Mutating a nanobody against a tRNA-specific adenosine deaminase

The target was the tRNA-specific adenosine deaminase from Bacillota: MVEKYMKMALLEAKKAYCEDEIPVGCVIVHKNEIIACGYNEKESKNSAIRHAEIVAIEAACGKLGSWRLDDCDLYVTLEPCMMCLGAIIEARIKNVYFGTKNNSEQMYDKIRVKSFVNLIFVNSGSCSKILSDFFVNKRKK

The starting nanobody, numbered sequentially along its chain, was: QVQLQESGGGLVQAGGSLRLSCAVSGIDFSGIMVYWYRQAPGKQRELVAIIWTDGSTDYADSAKGRFTISRDNTKNTVYLQMDNLKPEDTAVYYCNAIYNKKEYWGQGTQVTVSS

A model of the two together, with the target as the first chain:
Amino acid sequence: MVEKYMKMALLEAKKAYCEDEIPVGCVIVHKNEIIACGYNEKESKNSAIRHAEIVAIEAACGKLGSWRLDDCDLYVTLEPCMMCLGAIIEARIKNVYFGTKNNSEQMYDKIRVKSFVNLIFVNSGSCSKILSDFFVNKRKK
Amino acid sequence: QVQLQESGGGLVQAGGSLRLSCAVSGIDFSGIMVYWYRQAPGKQRELVAIIWTDGSTDYADSAKGRFTISRDNTKNTVYLQMDNLKPEDTAVYYCNAIYNKKEYWGQGTQVTVSS
Repeated sequence: MVEKYMKMALLEAKKAYCEDEIPVGCVIVHKNEIIACGYNEKESKNSAIRHAEIVAIEAACGKLGSWRLDDCDLYVTLEPCMMCLGAIIEARIKNVYFGTKNNSEQMYDKIRVKSFVNLIFVNSGSCSKILSDFFVNKRKK
Repeated sequence: QVQLQESGGGLVQAGGSLRLSCAVSGIDFSGIMVYWYRQAPGKQRELVAIIWTDGSTDYADSAKGRFTISRDNTKNTVYLQMDNLKPEDTAVYYCNAIYNKKEYWGQGTQVTVSS
């Protein structure tokens, strides 16, 4: 089940990739059903905060008619940044599965964010591959 | 140069079978995910099947139980076996991949299922 949901998040990431957005995708699961999806829309929507997680959380809240998502799990292809972790905690999501580690977020390993949310690494070669492929030309610079 | 080239389409009676091929060149074939999409006249293109980098597969609900995606790494080819075809499966079928920050499409192959 975890692998299936991560693959669905990866399909969302592909949508971002094809729109020249950093390829991050997210799905939110409630009672074994995907109720919301999101992918990175920062450039396309001119919005600093429209990360995949934010898009998916807002859609899930709309679907359930509540700001609380405490019966939901979140699956995202890339480890959430500090902003998205904050949104996840505010939404009361307990379990977050991510497919690739985010090296730029390691400064937050020392704060107590993990006492509020269970961050579960699902090592996904496909999630890593889509990101490394997206940045291949930027590495050469 | 990256190329995706579909073949194997054609006209078939309902209940029949076809096998589509997507020959891939110019890419590290072992490191890509390959997608099959289809587009019926007047409709948006829709996903049919995926084969992931680890060889696992997923299908759209309309294809489950009838279609099988597979790959042959020695021939750099992805296949879509389509069984028990229905008139609703009539569409142009495209293979698709992403590689080095680009999206690639084949030219498409027409599948026509007569009742």

Every structure and binding outcome here was computed, not measured.

The first step changed the binder's tryptophan 52 to phenylalanine and asparagine 100 to glutamate, which probably left predicted affinity about the same. In CDR2, Trp52 had rested on target Lys7, Leu10 and Leu11; the pose shifted, and Phe52 met target Ser126 and Lys129 instead. In CDR3, Glu100 lay against target Lys141, giving up Asn100's contacts with target Asp133 and Val136. Gains and losses apparently balanced, and the starting design remained the parent, the design carried forward.

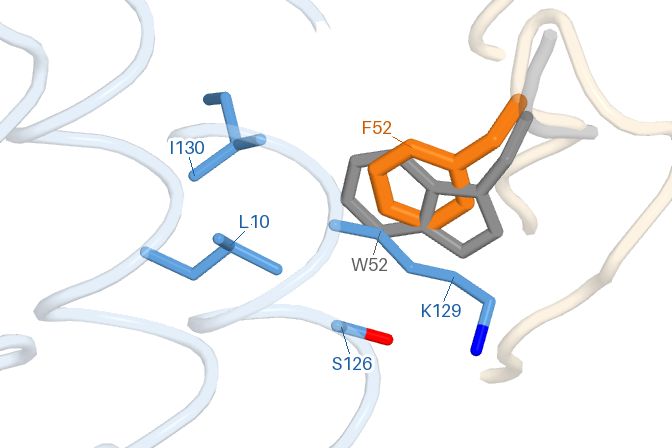
Tryptophan 52 to phenylalanine near target Leu10, Ser126, Lys129 and Ile130, with the old binder overlaid on the new pose (old side chain gray, new orange, target blue). Throughout, dashed lines are the polar contacts of just the one model drawn; only those that persist from model to model count as bonds in the text.

Changing aspartate 54 to phenylalanine gave a design predicted to fall far below the parent. This CDR2 aspartate had sat near the like charge of target Glu3, so removing it might have seemed helpful. Yet the mutant had no reliable pose, and the old contact did not explain why.

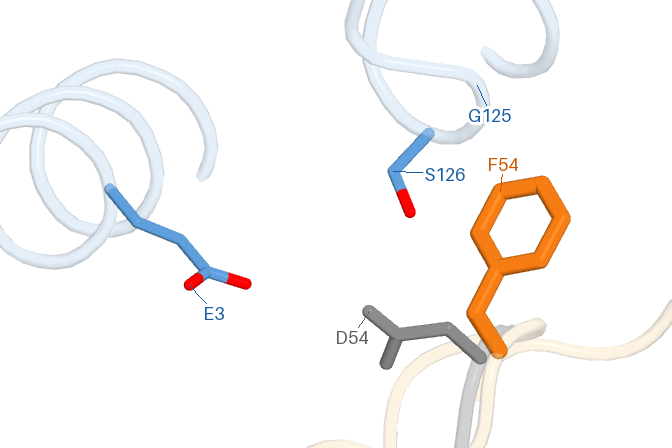
Aspartate 54 to phenylalanine on the parent's pose, near target Glu3, Gly125 and Ser126.

With aspartate 54 changed to tyrosine, the binder was also expected to do far worse. Adding a hydroxyl to the ring did not restore a dependable pose, suggesting that the position disfavored aromatic bulk or needed its aspartate.

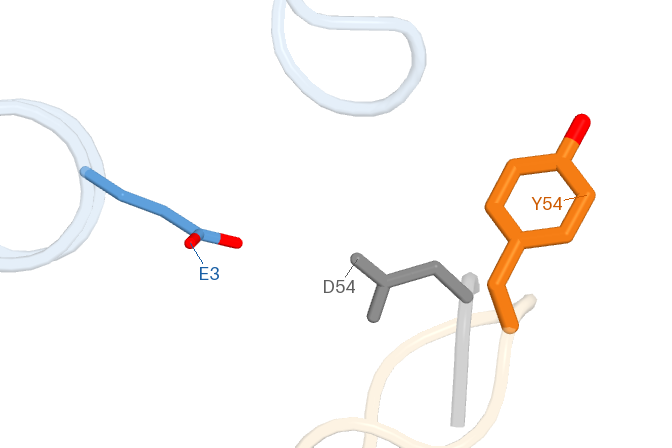
Aspartate 54 to tyrosine on the parent's pose, near target Glu3.

Glycine 31 to alanine with lysine 101 to glutamine was modelled as much looser than the parent. Gly31 in CDR1 had only grazed target Lys129. Lys101 in CDR3 had formed a salt bridge with target Asp20, backbone hydrogen bonds with target Tyr17 and Asp133, and a contact with target Phe134. The lost charge was a plausible reason that no clear pose emerged, although the mutations were not separated.

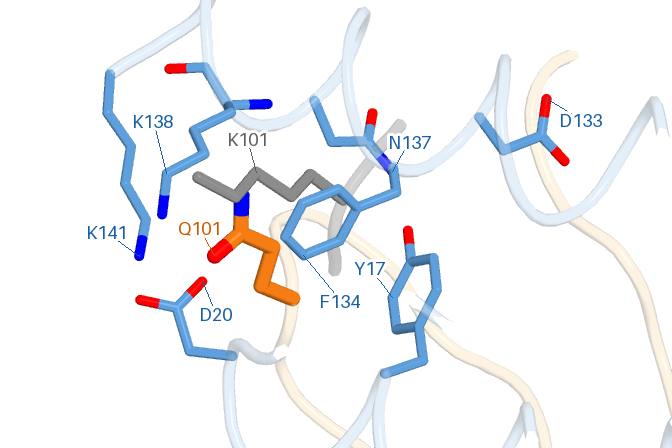
Lysine 101 to glutamine among target residues including Tyr17, Asp20, Asp133 and Phe134.

According to the model, asparagine 96 to tyrosine probably lowered affinity sharply. Asn96 in CDR3 had hydrogen bonded to target Lys14, as had the binder's Tyr37. The mutant's placement was uncertain, perhaps because a large ring could not fit where the compact amide had.

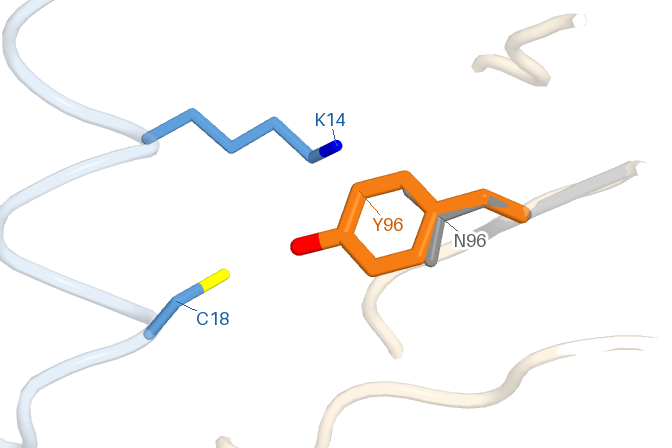
Asparagine 96 to tyrosine on the parent's pose, near target Lys14 and Cys18.

Isoleucine 50 to tyrosine stood far behind the parent in the predictions. Ile50 in CDR2 had made a hydrophobic contact with target Leu11. A longer side chain with a polar tip may have suited that spot poorly, though there was no trustworthy pose to confirm it.

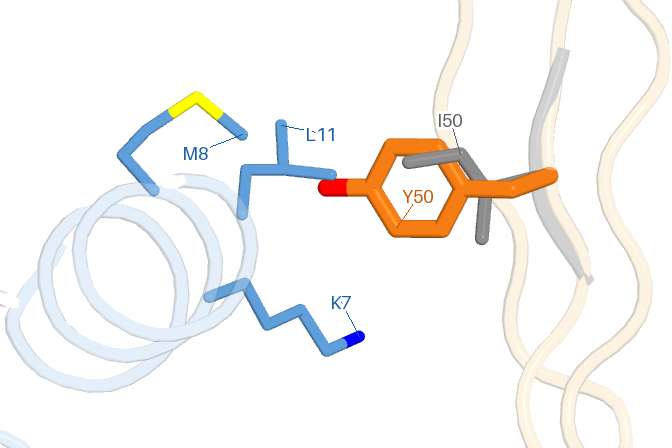
Isoleucine 50 to tyrosine on the parent's pose, near target Lys7, Met8 and Leu11.

With lysine 101 changed to tyrosine, the binder's predicted binding fell steeply and its position became uncertain. A ring could in principle pack against target Phe134, but could not replace the salt bridge to target Asp20. Made alone, this mutation strengthened the case for lysine here.

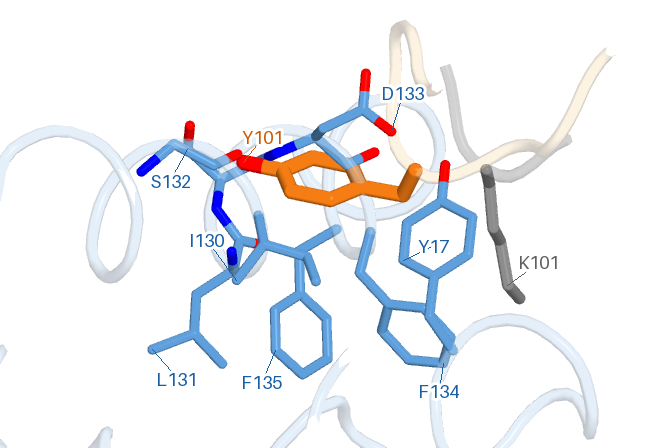
Lysine 101 to tyrosine on the parent's pose, near target residues including Tyr17, Asp133 and Phe134.

Lysine 102 to isoleucine came out as much weaker in the model, with no settled pose. This CDR3 residue had hydrogen bonded to target Tyr17 through the backbone, so its contact offered little explanation. A branched, greasy side chain may have disturbed the loop's shape.

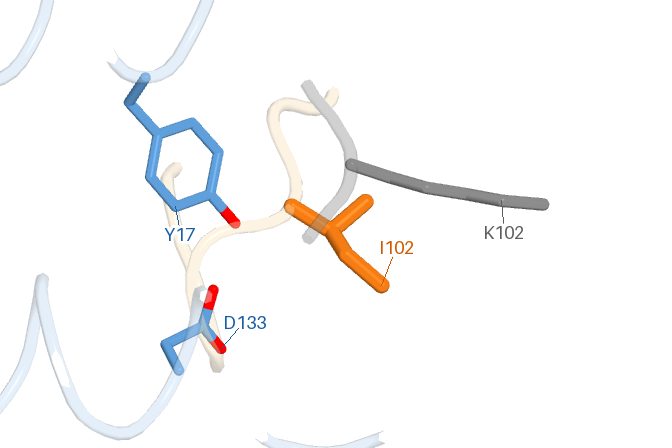
Lysine 102 to isoleucine on the parent's pose, near target Tyr17 and Asp133.

Methionine 33 to phenylalanine probably raised affinity, by the model's estimate, and gave a new parent. Met33 in CDR1 had merely brushed target Leu10 and Ser126, whereas Phe33 packed against target Tyr17 and Asp133, plausibly offering a broader, more rigid surface. The pose shifted too. The binder's Trp52 left target Lys7 and Leu10 and hydrogen bonded to target Ser126, while the binder's Tyr35 replaced Ile50 against target Leu11. The gain may have reflected this whole rearrangement.

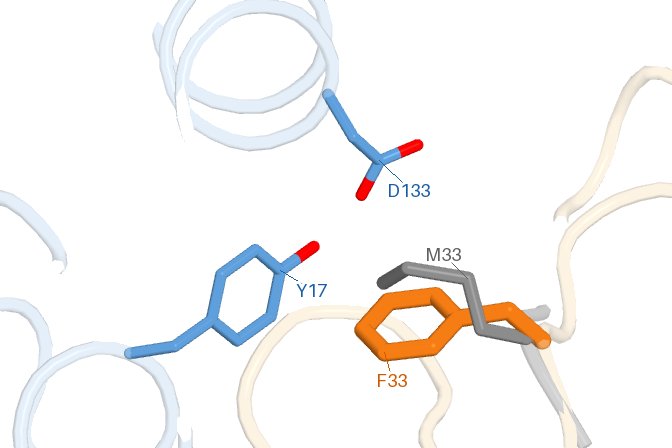
Methionine 33 to phenylalanine beside target Tyr17 and Asp133, with the old binder overlaid on the new pose.

Threonine 53 to leucine with lysine 101 to glutamate was predicted to trail this parent badly. Thr53 in CDR2 had made only glancing contact with target Asp133, while Lys101 still paired with target Asp20. Turning that attraction into repulsion could explain the lack of a credible pose, though the leucine may have contributed.

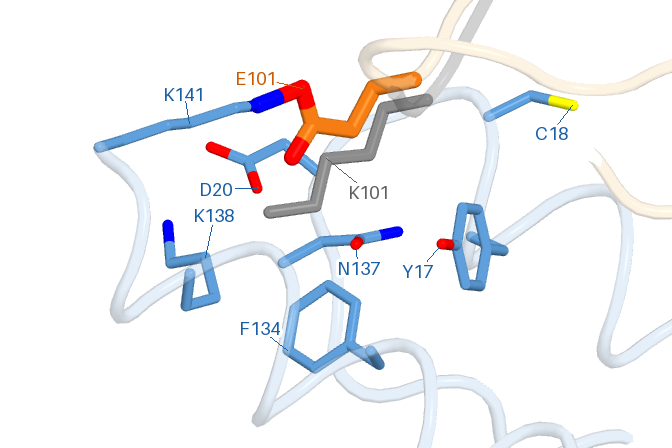
Lysine 101 to glutamate among target residues including Tyr17, Asp20 and Phe134.

With isoleucine 98 changed to phenylalanine, the binder was expected to underperform the parent severely. Ile98 in CDR3 had nestled against Lys14, Tyr17 and Cys18 on a target helix. The mutant could not be placed reliably, suggesting that this already filled space had no room for a ring.

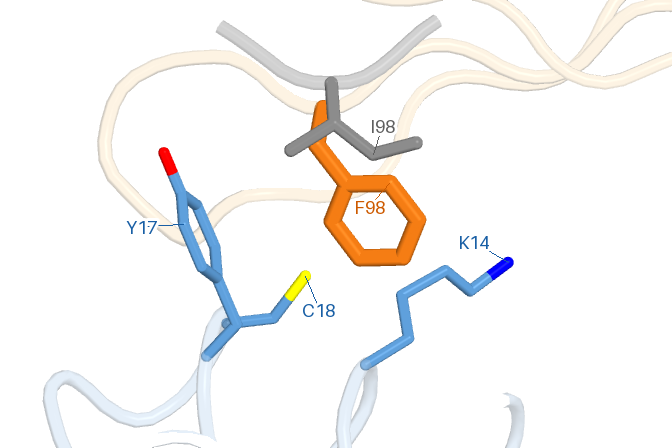
Isoleucine 98 to phenylalanine on the parent's pose, near target Lys14, Tyr17 and Cys18.

Aspartate 54 to tyrosine, now made on the Phe33 parent, was modelled as far looser, again without a clear pose. Asp54 had by then formed a salt bridge with target Lys129, which tyrosine could not keep. That loss could not be the whole explanation, since aromatics had also fared badly before the bridge existed.

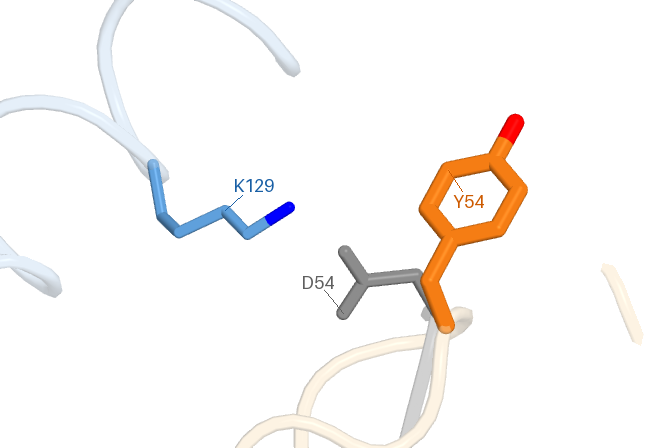
Aspartate 54 to tyrosine on the parent's pose, near target Lys129.

The model indicated that threonine 53 to arginine probably increased affinity, and this mutant became the parent. Where threonine had scarcely reached target Asp133, arginine formed a salt bridge with it and a hydrogen bond to target Asn137. Its length and positive charge apparently suited this helix, outweighing the loss of packing between the binder's Lys101 and target Asp20.

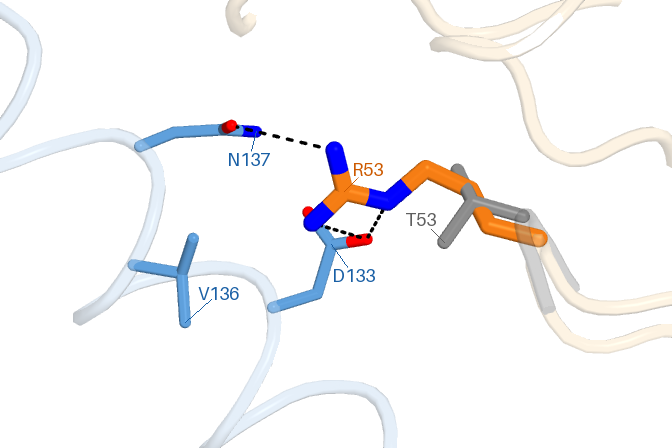
Threonine 53 to arginine beside target Asp133, Val136 and Asn137.

Glutamate 103 to histidine ranked far below the parent in predicted binding, with no convincing pose. Glu103 in CDR3 had formed a salt bridge with target Lys14 and touched target Cys18. Histidine lacks the negative charge, which likely mattered beside that lysine.

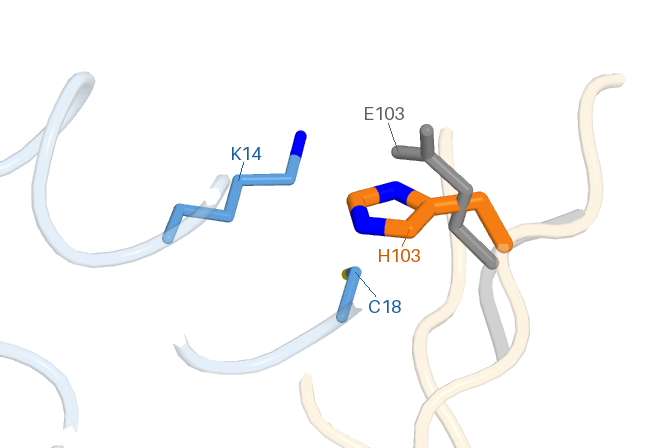
Glutamate 103 to histidine on the parent's pose, near target Lys14 and Cys18.

With valine 34 changed to alanine, the binder roughly matched the parent in the model, and the mutation was not kept. Neither side chain at this CDR1 position made steady contact with the target. Elsewhere, the binder's Tyr37 gained packing on target Leu11 and its Lys101 on target Asp20, while its Asp54 lost packing on target Lys129.

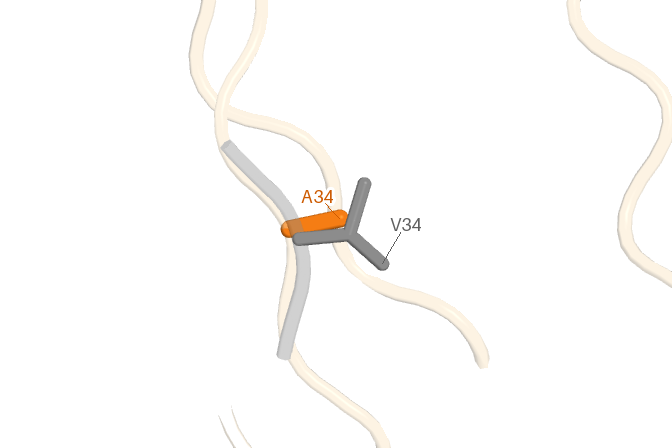
Valine 34 to alanine, with no target residue close enough to draw.

Tyrosine 35 to phenylalanine with tyrosine 59 to asparagine was predicted to bind more tightly, and both mutations were carried forward. Phe35 in CDR1 kept tyrosine's contacts with target Leu11 and Lys14, perhaps fitting the leucine better without a hydroxyl. In CDR2, Asn59 only skimmed target Lys7, to which Tyr59 had made a backbone hydrogen bond. The binder's Tyr37 gained packing on target Leu11, but had also done so in the neutral previous step. The contacts did not clearly explain the gain, and neither mutation could be credited alone.

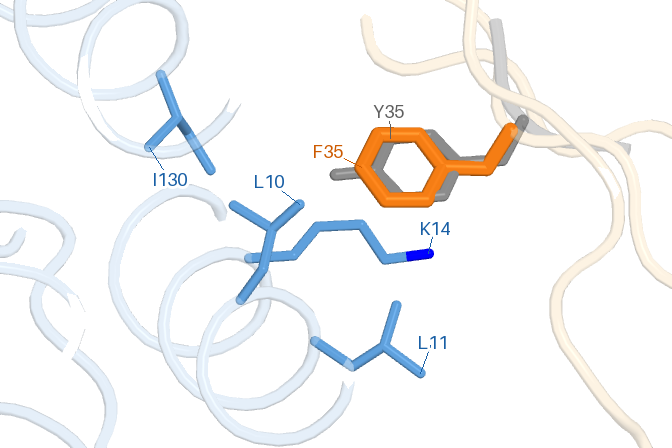
Tyrosine 35 to phenylalanine near target Leu10, Leu11, Lys14 and Ile130.

Isoleucine 50 to alanine with serine 56 to tryptophan probably cut affinity greatly, according to the model, and the parent was retained. Ala50 lost isoleucine's faint contacts with target Leu10 and Ser126. In CDR2, Trp56 lay against target Gly125 and Lys129, where serine had hardly touched the lysine. However, the binder's Phe35 and Leu47 lost their packing on target Leu11, as did its Phe33 on target Asp133. Either mutation could have unseated these contacts.

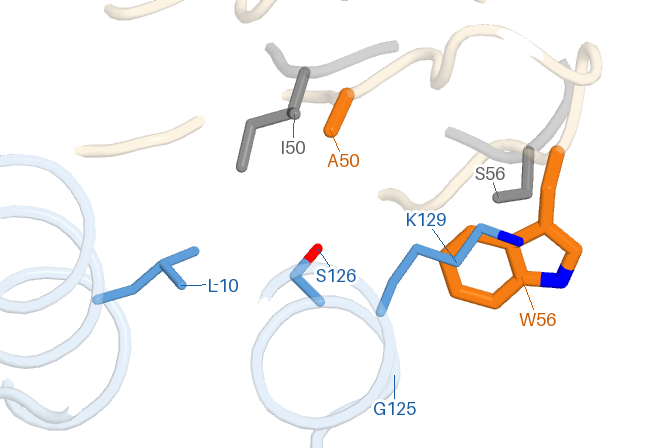
Serine 56 to tryptophan and isoleucine 50 to alanine near target Leu10, Gly125, Ser126 and Lys129.

The best design carried Phe33, Phe35, Arg53 and Asn59. It had a confidently modelled interface and was predicted to bind far better than the start.

Its sequence was: QVQLQESGGGLVQAGGSLRLSCAVSGIDFSGIFVFWYRQAPGKQRELVAIIWRDGSTDNADSAKGRFTISRDNTKNTVYLQMDNLKPEDTAVYYCNAIYNKKEYWGQGTQVTVSS

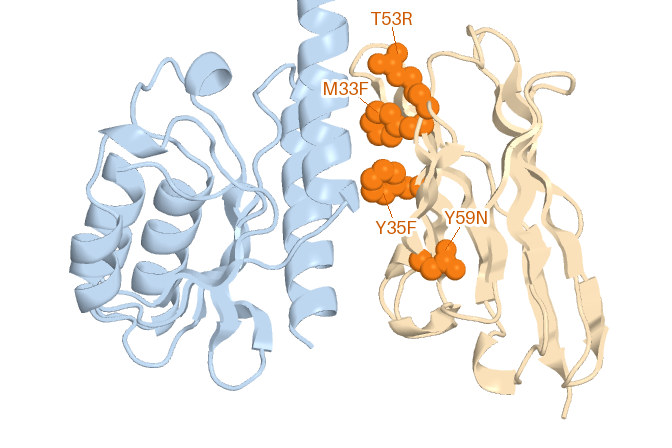
The final complex, with the target pale blue, the binder pale orange and side chains differing from the start as orange spheres.

The predictions favored a binder that covered the target's helical surface with closely fitted hydrophobic side chains. Binder Phe33 lay on target Tyr17 and Asp133, and binder Phe35, Tyr37 and Leu47 on target Leu11. Binder Ile98 fitted against target Lys14, Tyr17 and Cys18, and binder Trp52 against target Ser126, Lys129 and Ile130.

They also favored complementary charges: positive Arg53 and Lys101 on the binder for target Asp133 and Asp20, and negative Asp54, Asp58 and Glu103 on the binder for target Lys129, Lys7 and Lys14. Target Lys14 also took hydrogen bonds from binder Tyr37 and Asn96. The changes to avoid, by these predictions, were aromatic rings at binder positions 50, 54, 96 and 98, isoleucine at 102, alanine at 50 together with tryptophan at 56, and loss of the charge at 101 or 103.